# Shaping a nanobody loop against ribosomal RNA small subunit methyltransferase D

A protein surface that mixes charged side chains, nonpolar patches and exposed backbone poses a difficult chemical problem. A binder must cover the nonpolar parts while replacing the hydrogen bonds that polar groups would otherwise make with water. Here the binder was a 125-residue nanobody, and the target was ribosomal RNA small subunit methyltransferase D. All structures and binding outcomes below were computed, not measured.

Target sequence: MKIIAGDAKNKRIKSRKGTDTRPTLGSMKESLFSIIAPYVPDSVFLDLFSGSGSISLEALSRGAKRAVMIEKDTEALKYIIENVNTLEYEDRCRAYKNDALRAIEILGRKGEKFDIIFMDPPYKEEICTRVIKAIEKNGILADGGLIISEHHVFEELEEEIGEFKRADERKYGKKCITFYTR

Starting nanobody: DVQLVESGGGSVQAGGSLRLSCAASGKTFSIKAMGWFRQAPGKEREGVAAGSRSSGSTYYADSVKGRFTVSLDNAENTVYLQMNSLKPEDTALYYCAAGTRDSRNGLLRGLYDYWGQGTQVTVSS

Residues are numbered sequentially along each chain, without an antibody numbering scheme. The site comprised a helical region around target P38 and Y39, a loop at G144 and G145, and strands carrying L146, K165 through R170, F179 and T181. The starting nanobody reached it mainly through CDR3, its third binding loop. All swaps were in the nanobody, and in CDR3 unless noted.

1. L107→E with L111→V was predicted to make the binder less potent than the starting design. Binder L107 had grazed target P38 and Y39, and L111 had rested against target A167. The variant had no reliable pose. Either the new charge or the shorter side chain may have spoiled a nonpolar contact.

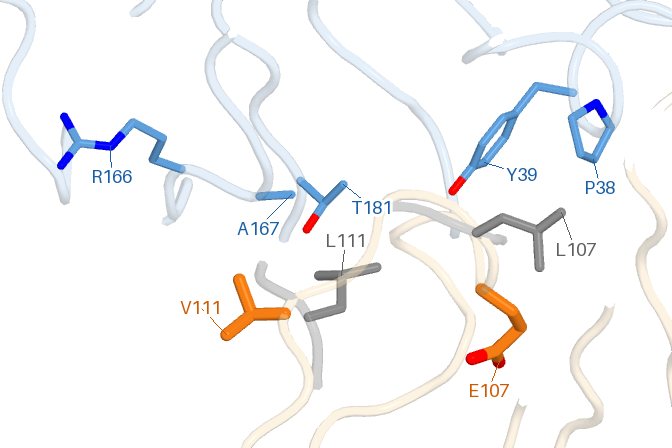
L107→E and L111→V, overlaid on the earlier pose near target P38, Y39 and A167, with old side chains gray, new ones orange and target residues blue. Dashes in these pictures mark polar contacts in a single prediction; the text follows the consensus of the predictions, so the two can differ.

2. The predicted effect of L111→H alone was to reduce binding sharply. No dependable pose emerged. A polar, rigid imidazole was probably a poor substitute for leucine against the methyl group of target A167.

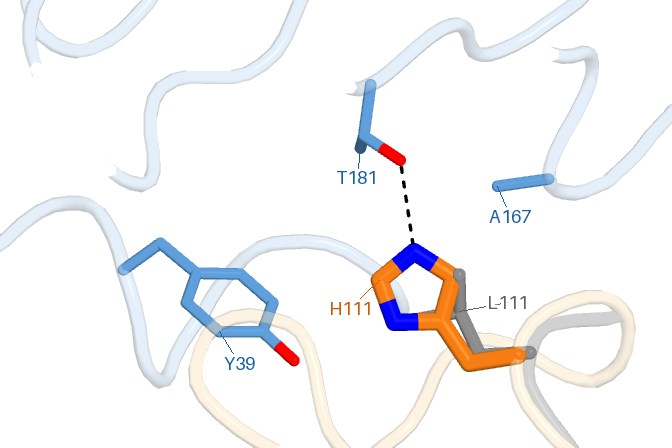
L111→H with target Y39, A167 and T181.

3. R101→W with R104→K made the modelled binder much less sticky. Binder R101 had lain along target K165 and hydrogen-bonded to T181, while R104 had touched target G144. The variant could not be placed with confidence, and the two swaps could not be judged separately.

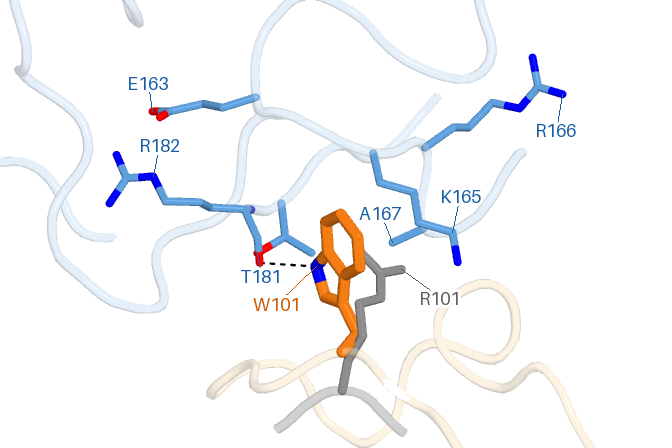
R101→W with target K165, R166 and T181.

4. N105→P, G106→V and R109→L together were predicted to make the binder more potent. Binder P105 kept asparagine's packing on target Y39 and T181 but lost its backbone hydrogen bond to Y39, while V106 kept the one glycine had made. L109 gave up a salt bridge with target D168, escaped the like charge of R170 and made only light contact. Binder Y59, in CDR2, now met target Y39. Proline and valine may have stiffened the loop, although no single swap could be credited. This variant became the best design so far.

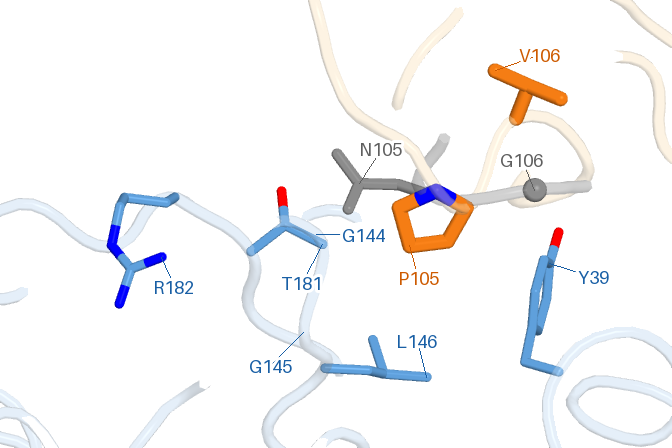
N105→P and G106→V with target Y39, G144, L146 and T181.

5. What R101→Y did to predicted binding was weaken it greatly. In the best design so far, binder R101 hydrogen-bonded to the backbone of target K165 and R166 as well as to T181. Tyrosine gave no trustworthy pose, presumably because one hydroxyl could not replace the several donors of a guanidinium group.

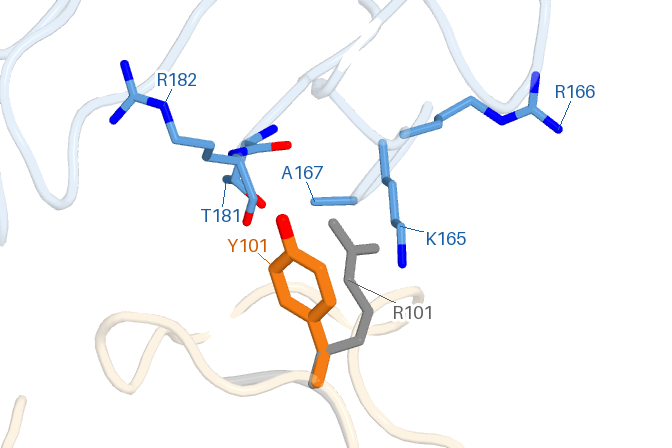
R101→Y, overlaid on the earlier pose near target K165, R166 and T181.

6. R101→I, R104→Y and P105→D left the binder far less sticky in the prediction. Its position on the target became uncertain. Isoleucine could not make arginine's hydrogen bonds, tyrosine put a ring where R104 had met target G144, and aspartate brought charge to the packing against target Y39. Any of these could have contributed.

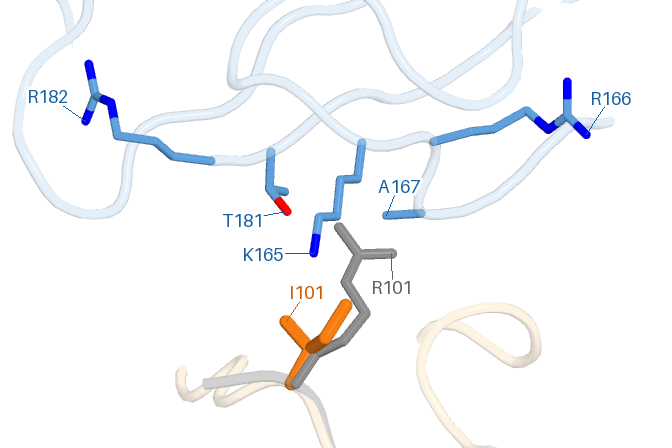
R101→I, overlaid on the earlier pose near target K165, R166 and T181.

7. L107→F was expected to lower potency relative to the best design so far. The ring still lay against target P38, but the backbone hydrogen bonds from binder positions 106 and 107 to target Y39 disappeared. So did binder Y59's contact with Y39 and P105's with target T181. Binder L109 gained packing and a backbone hydrogen bond at target D168, evidently too little compensation. The larger side chain seemed to have displaced the loop.

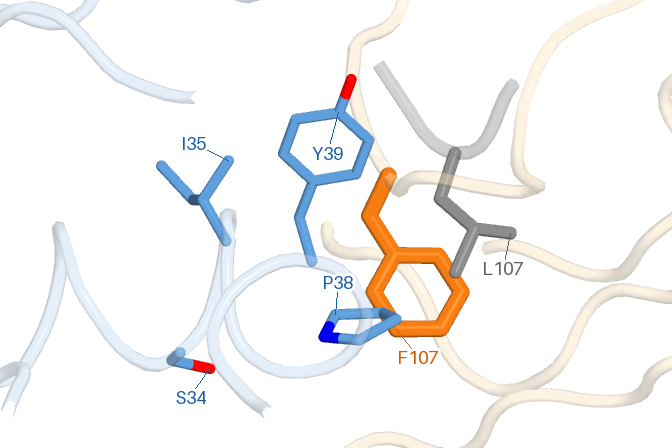
L107→F with target I35, P38 and Y39.

8. The computed effect of V106→M, L108→W and G110→W was a large loss of binding. Binder V106 had bonded through its backbone to target Y39, L108 had packed against target A167 and F179, and G110 had made a backbone-to-backbone hydrogen bond with A167. No convincing pose remained. Two tryptophans may have crowded this close approach to the strand.

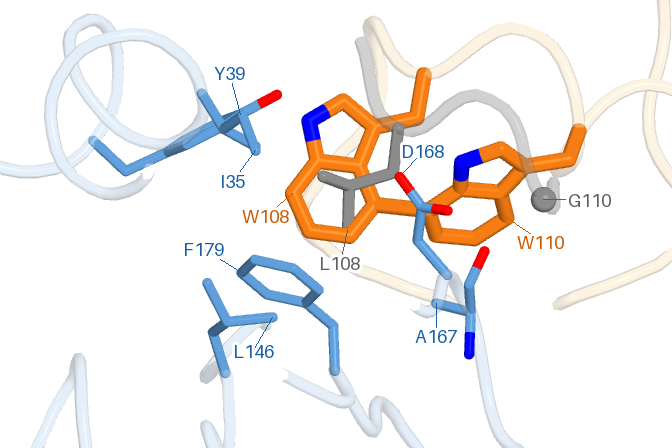
L108→W and G110→W with target L146, A167 and F179.

9. R101→E, P105→L and L107→K made the predicted complex much less favorable, with no settled pose. Glutamate offered acceptors where arginine had donated hydrogen bonds to the target strand, and lysine placed a charge where leucine had covered target P38. The effect of leucine at binder position 105 could not be separated from these.

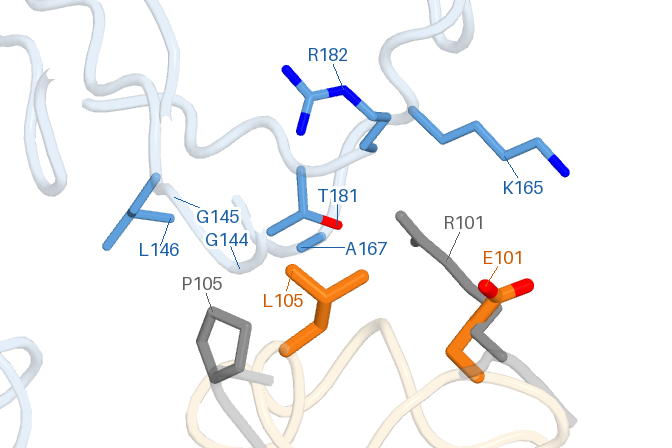
R101→E and P105→L, overlaid on the earlier pose near target L146, K165 and T181.

10. L108→Y was predicted to render the binder far less potent. The variant had no reliable placement. The space beside target A167 and F179 apparently suited a compact aliphatic side chain better than a long ring ending in a hydroxyl.

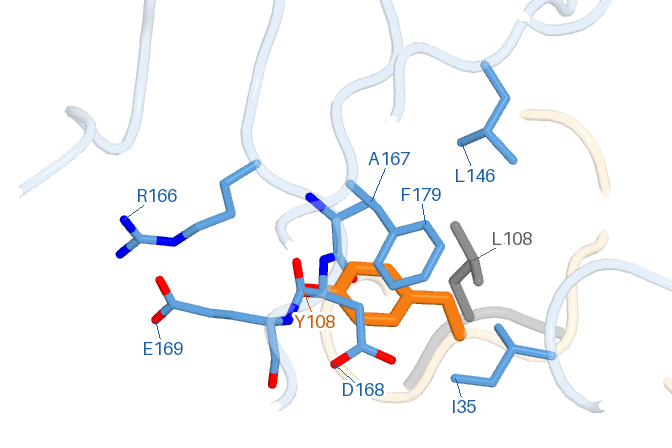
L108→Y, overlaid on the earlier pose near target A167, D168 and F179.

11. Together, P105→I, L107→V and L108→N greatly reduced modelled binding. Again the pose was unresolved. Isoleucine changed the shape presented to target Y39 and T181, valine shortened the reach toward P38, and asparagine put a polar amide near F179. Nonpolar contact may have suffered at several points.

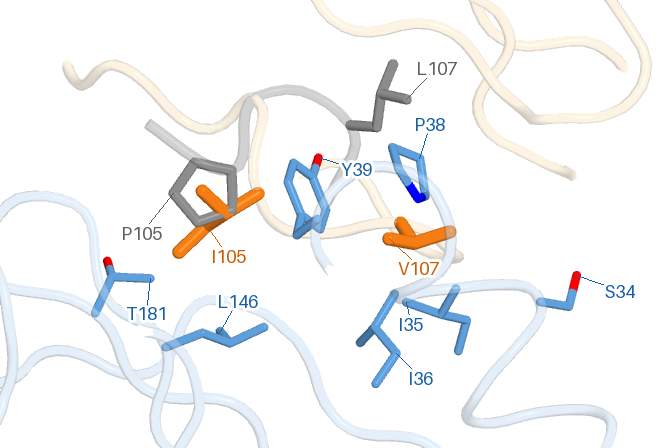
P105→I and L107→V, overlaid on the earlier pose near target P38, Y39 and T181.

12. R101→A made the binder much less sticky, according to the prediction. No credible pose was found. Alanine was too small to clash, so the result suggested that arginine's contacts with target K165, R166 and T181 were themselves needed.

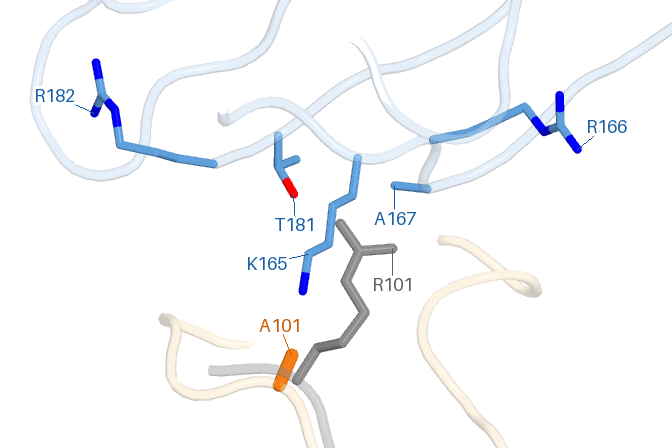
R101→A, overlaid on the earlier pose near target K165, R166 and T181.

13. R101→S, V106→L and L107→M were expected to leave the binder far less potent. The variant lacked a dependable pose. Serine was probably too short to reach arginine's partners on the target strand. That loss could have sufficed, leaving the two milder swaps near target P38 and Y39 unjudged.

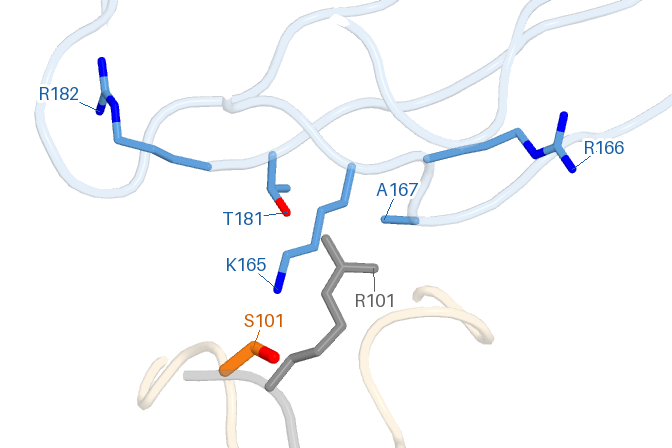
R101→S with target K165, R166 and T181.

14. What P105→F did to predicted binding was improve it greatly. Proline had touched target Y39 and T181, and phenylalanine kept both contacts while reaching G144, G145 and L146. Binder L109 also settled against target D168, while R104 lost its packing on G144. The ring appeared to fill a shallow hollow left open by the target's two glycines. This variant became the best design so far.

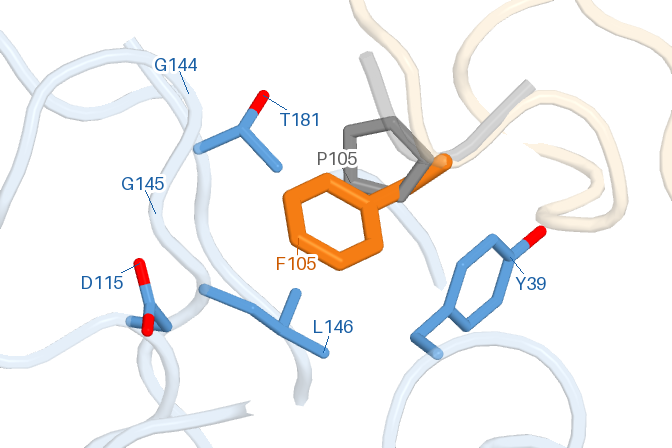
P105→F with target Y39, G144, G145, L146 and T181.

15. R101→H, L108→Y and G110→L made the modelled binder far less sticky, and its pose was uncertain. Histidine lacked arginine's reach, tyrosine repeated a swap that had been costly alone, and leucine added bulk where binder G110 had paired with the backbone of target A167. Binder F105 did not rescue the combination.

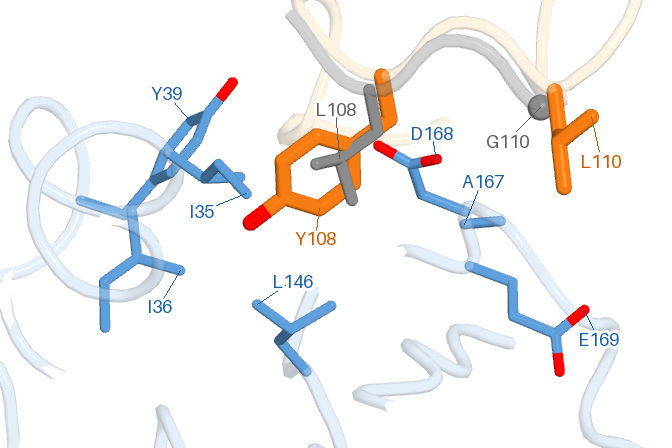
L108→Y and G110→L with target L146, A167 and D168.

16. S57→I, in CDR2, with L109→R was predicted to raise potency. Neither residue at binder position 57 made lasting contact with the target. Where leucine had only packed on target D168, the restored arginine added a salt bridge to it, hydrogen-bonded to the backbone of E169 and packed against R170 despite their like charges. These contacts made R109 the likelier source of the gain, although it was not tested alone. Both swaps were carried forward.

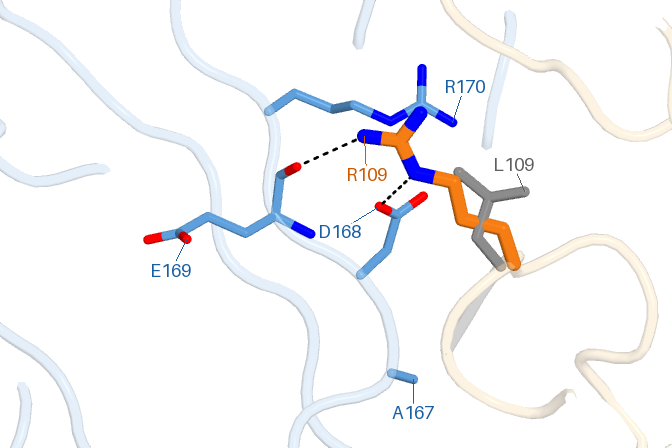
L109→R with target D168, E169 and R170.

17. S55→D, in CDR2, did essentially nothing to computed binding. Neither serine nor aspartate engaged the target steadily, so the new charge probably faced water. The swap was not kept.

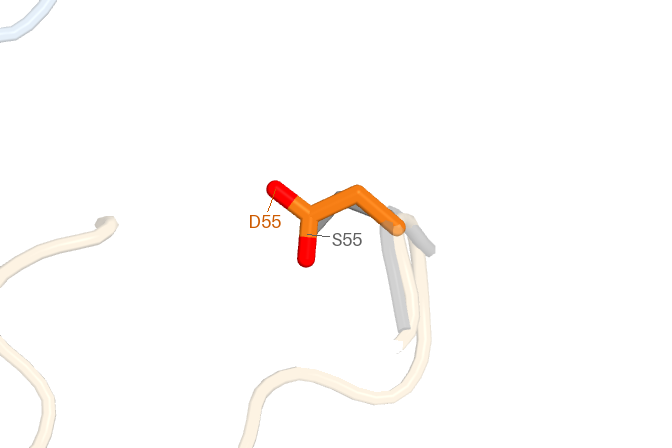
S55→D, with no target residue close enough to be drawn.

18. V106→I with L107→F left the binder much less sticky in the prediction. Both positions kept their backbone hydrogen bonds to target Y39, and F107 still covered P38. Elsewhere, binder R101 lost its bond to the backbone of target K165, F105 left target T181, and R109 lost its packing on target D168, although binder L108 gained contact with D168 and F179. The added bulk may have shifted the loop, as phenylalanine alone had seemed to do.

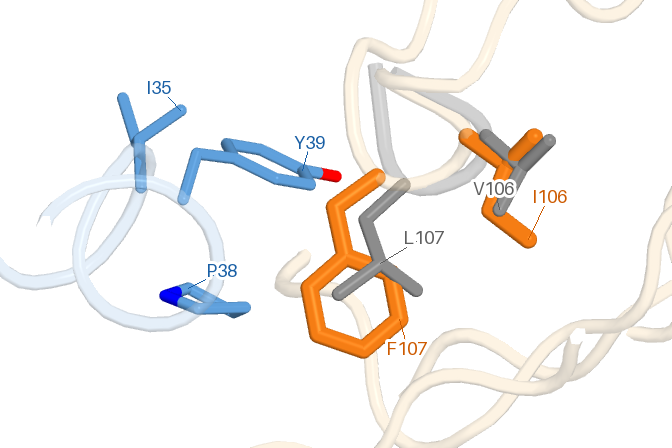
V106→I and L107→F with target I35, P38 and Y39.

The best design overall was variant 16, which differed from the start by S57→I, N105→F and G106→V. It had a confidently modelled interface and was predicted to bind far better than the starting nanobody.

Final nanobody: DVQLVESGGGSVQAGGSLRLSCAASGKTFSIKAMGWFRQAPGKEREGVAAGSRSSGITYYADSVKGRFTVSLDNAENTVYLQMNSLKPEDTALYYCAAGTRDSRFVLLRGLYDYWGQGTQVTVSS

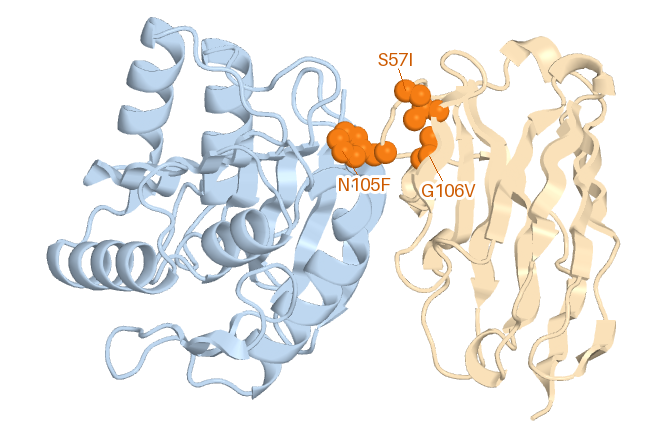
The final complex, with the target pale blue, the binder pale orange and side chains that differ from the start as orange spheres.

Against this target, the predictions favor a CDR3 that combines hydrogen bonds to the backbone with closely fitted nonpolar contacts. They favor arginine at binder position 101, bonded to target K165, R166 and T181, and phenylalanine at 105, lying between target Y39, the glycine loop and L146. Leucine is preferred at binder 107 against target P38, and at 108 and 111 against A167. With less certainty, they favor valine at binder 106 with its backbone bonded to target Y39, glycine at 110 beside A167, and arginine at 109 paired with D168. They argue against replacing binder R101, or putting aromatic rings at 107, 108 or 111. Only at position 105 did a single swap to a larger side chain improve predicted binding.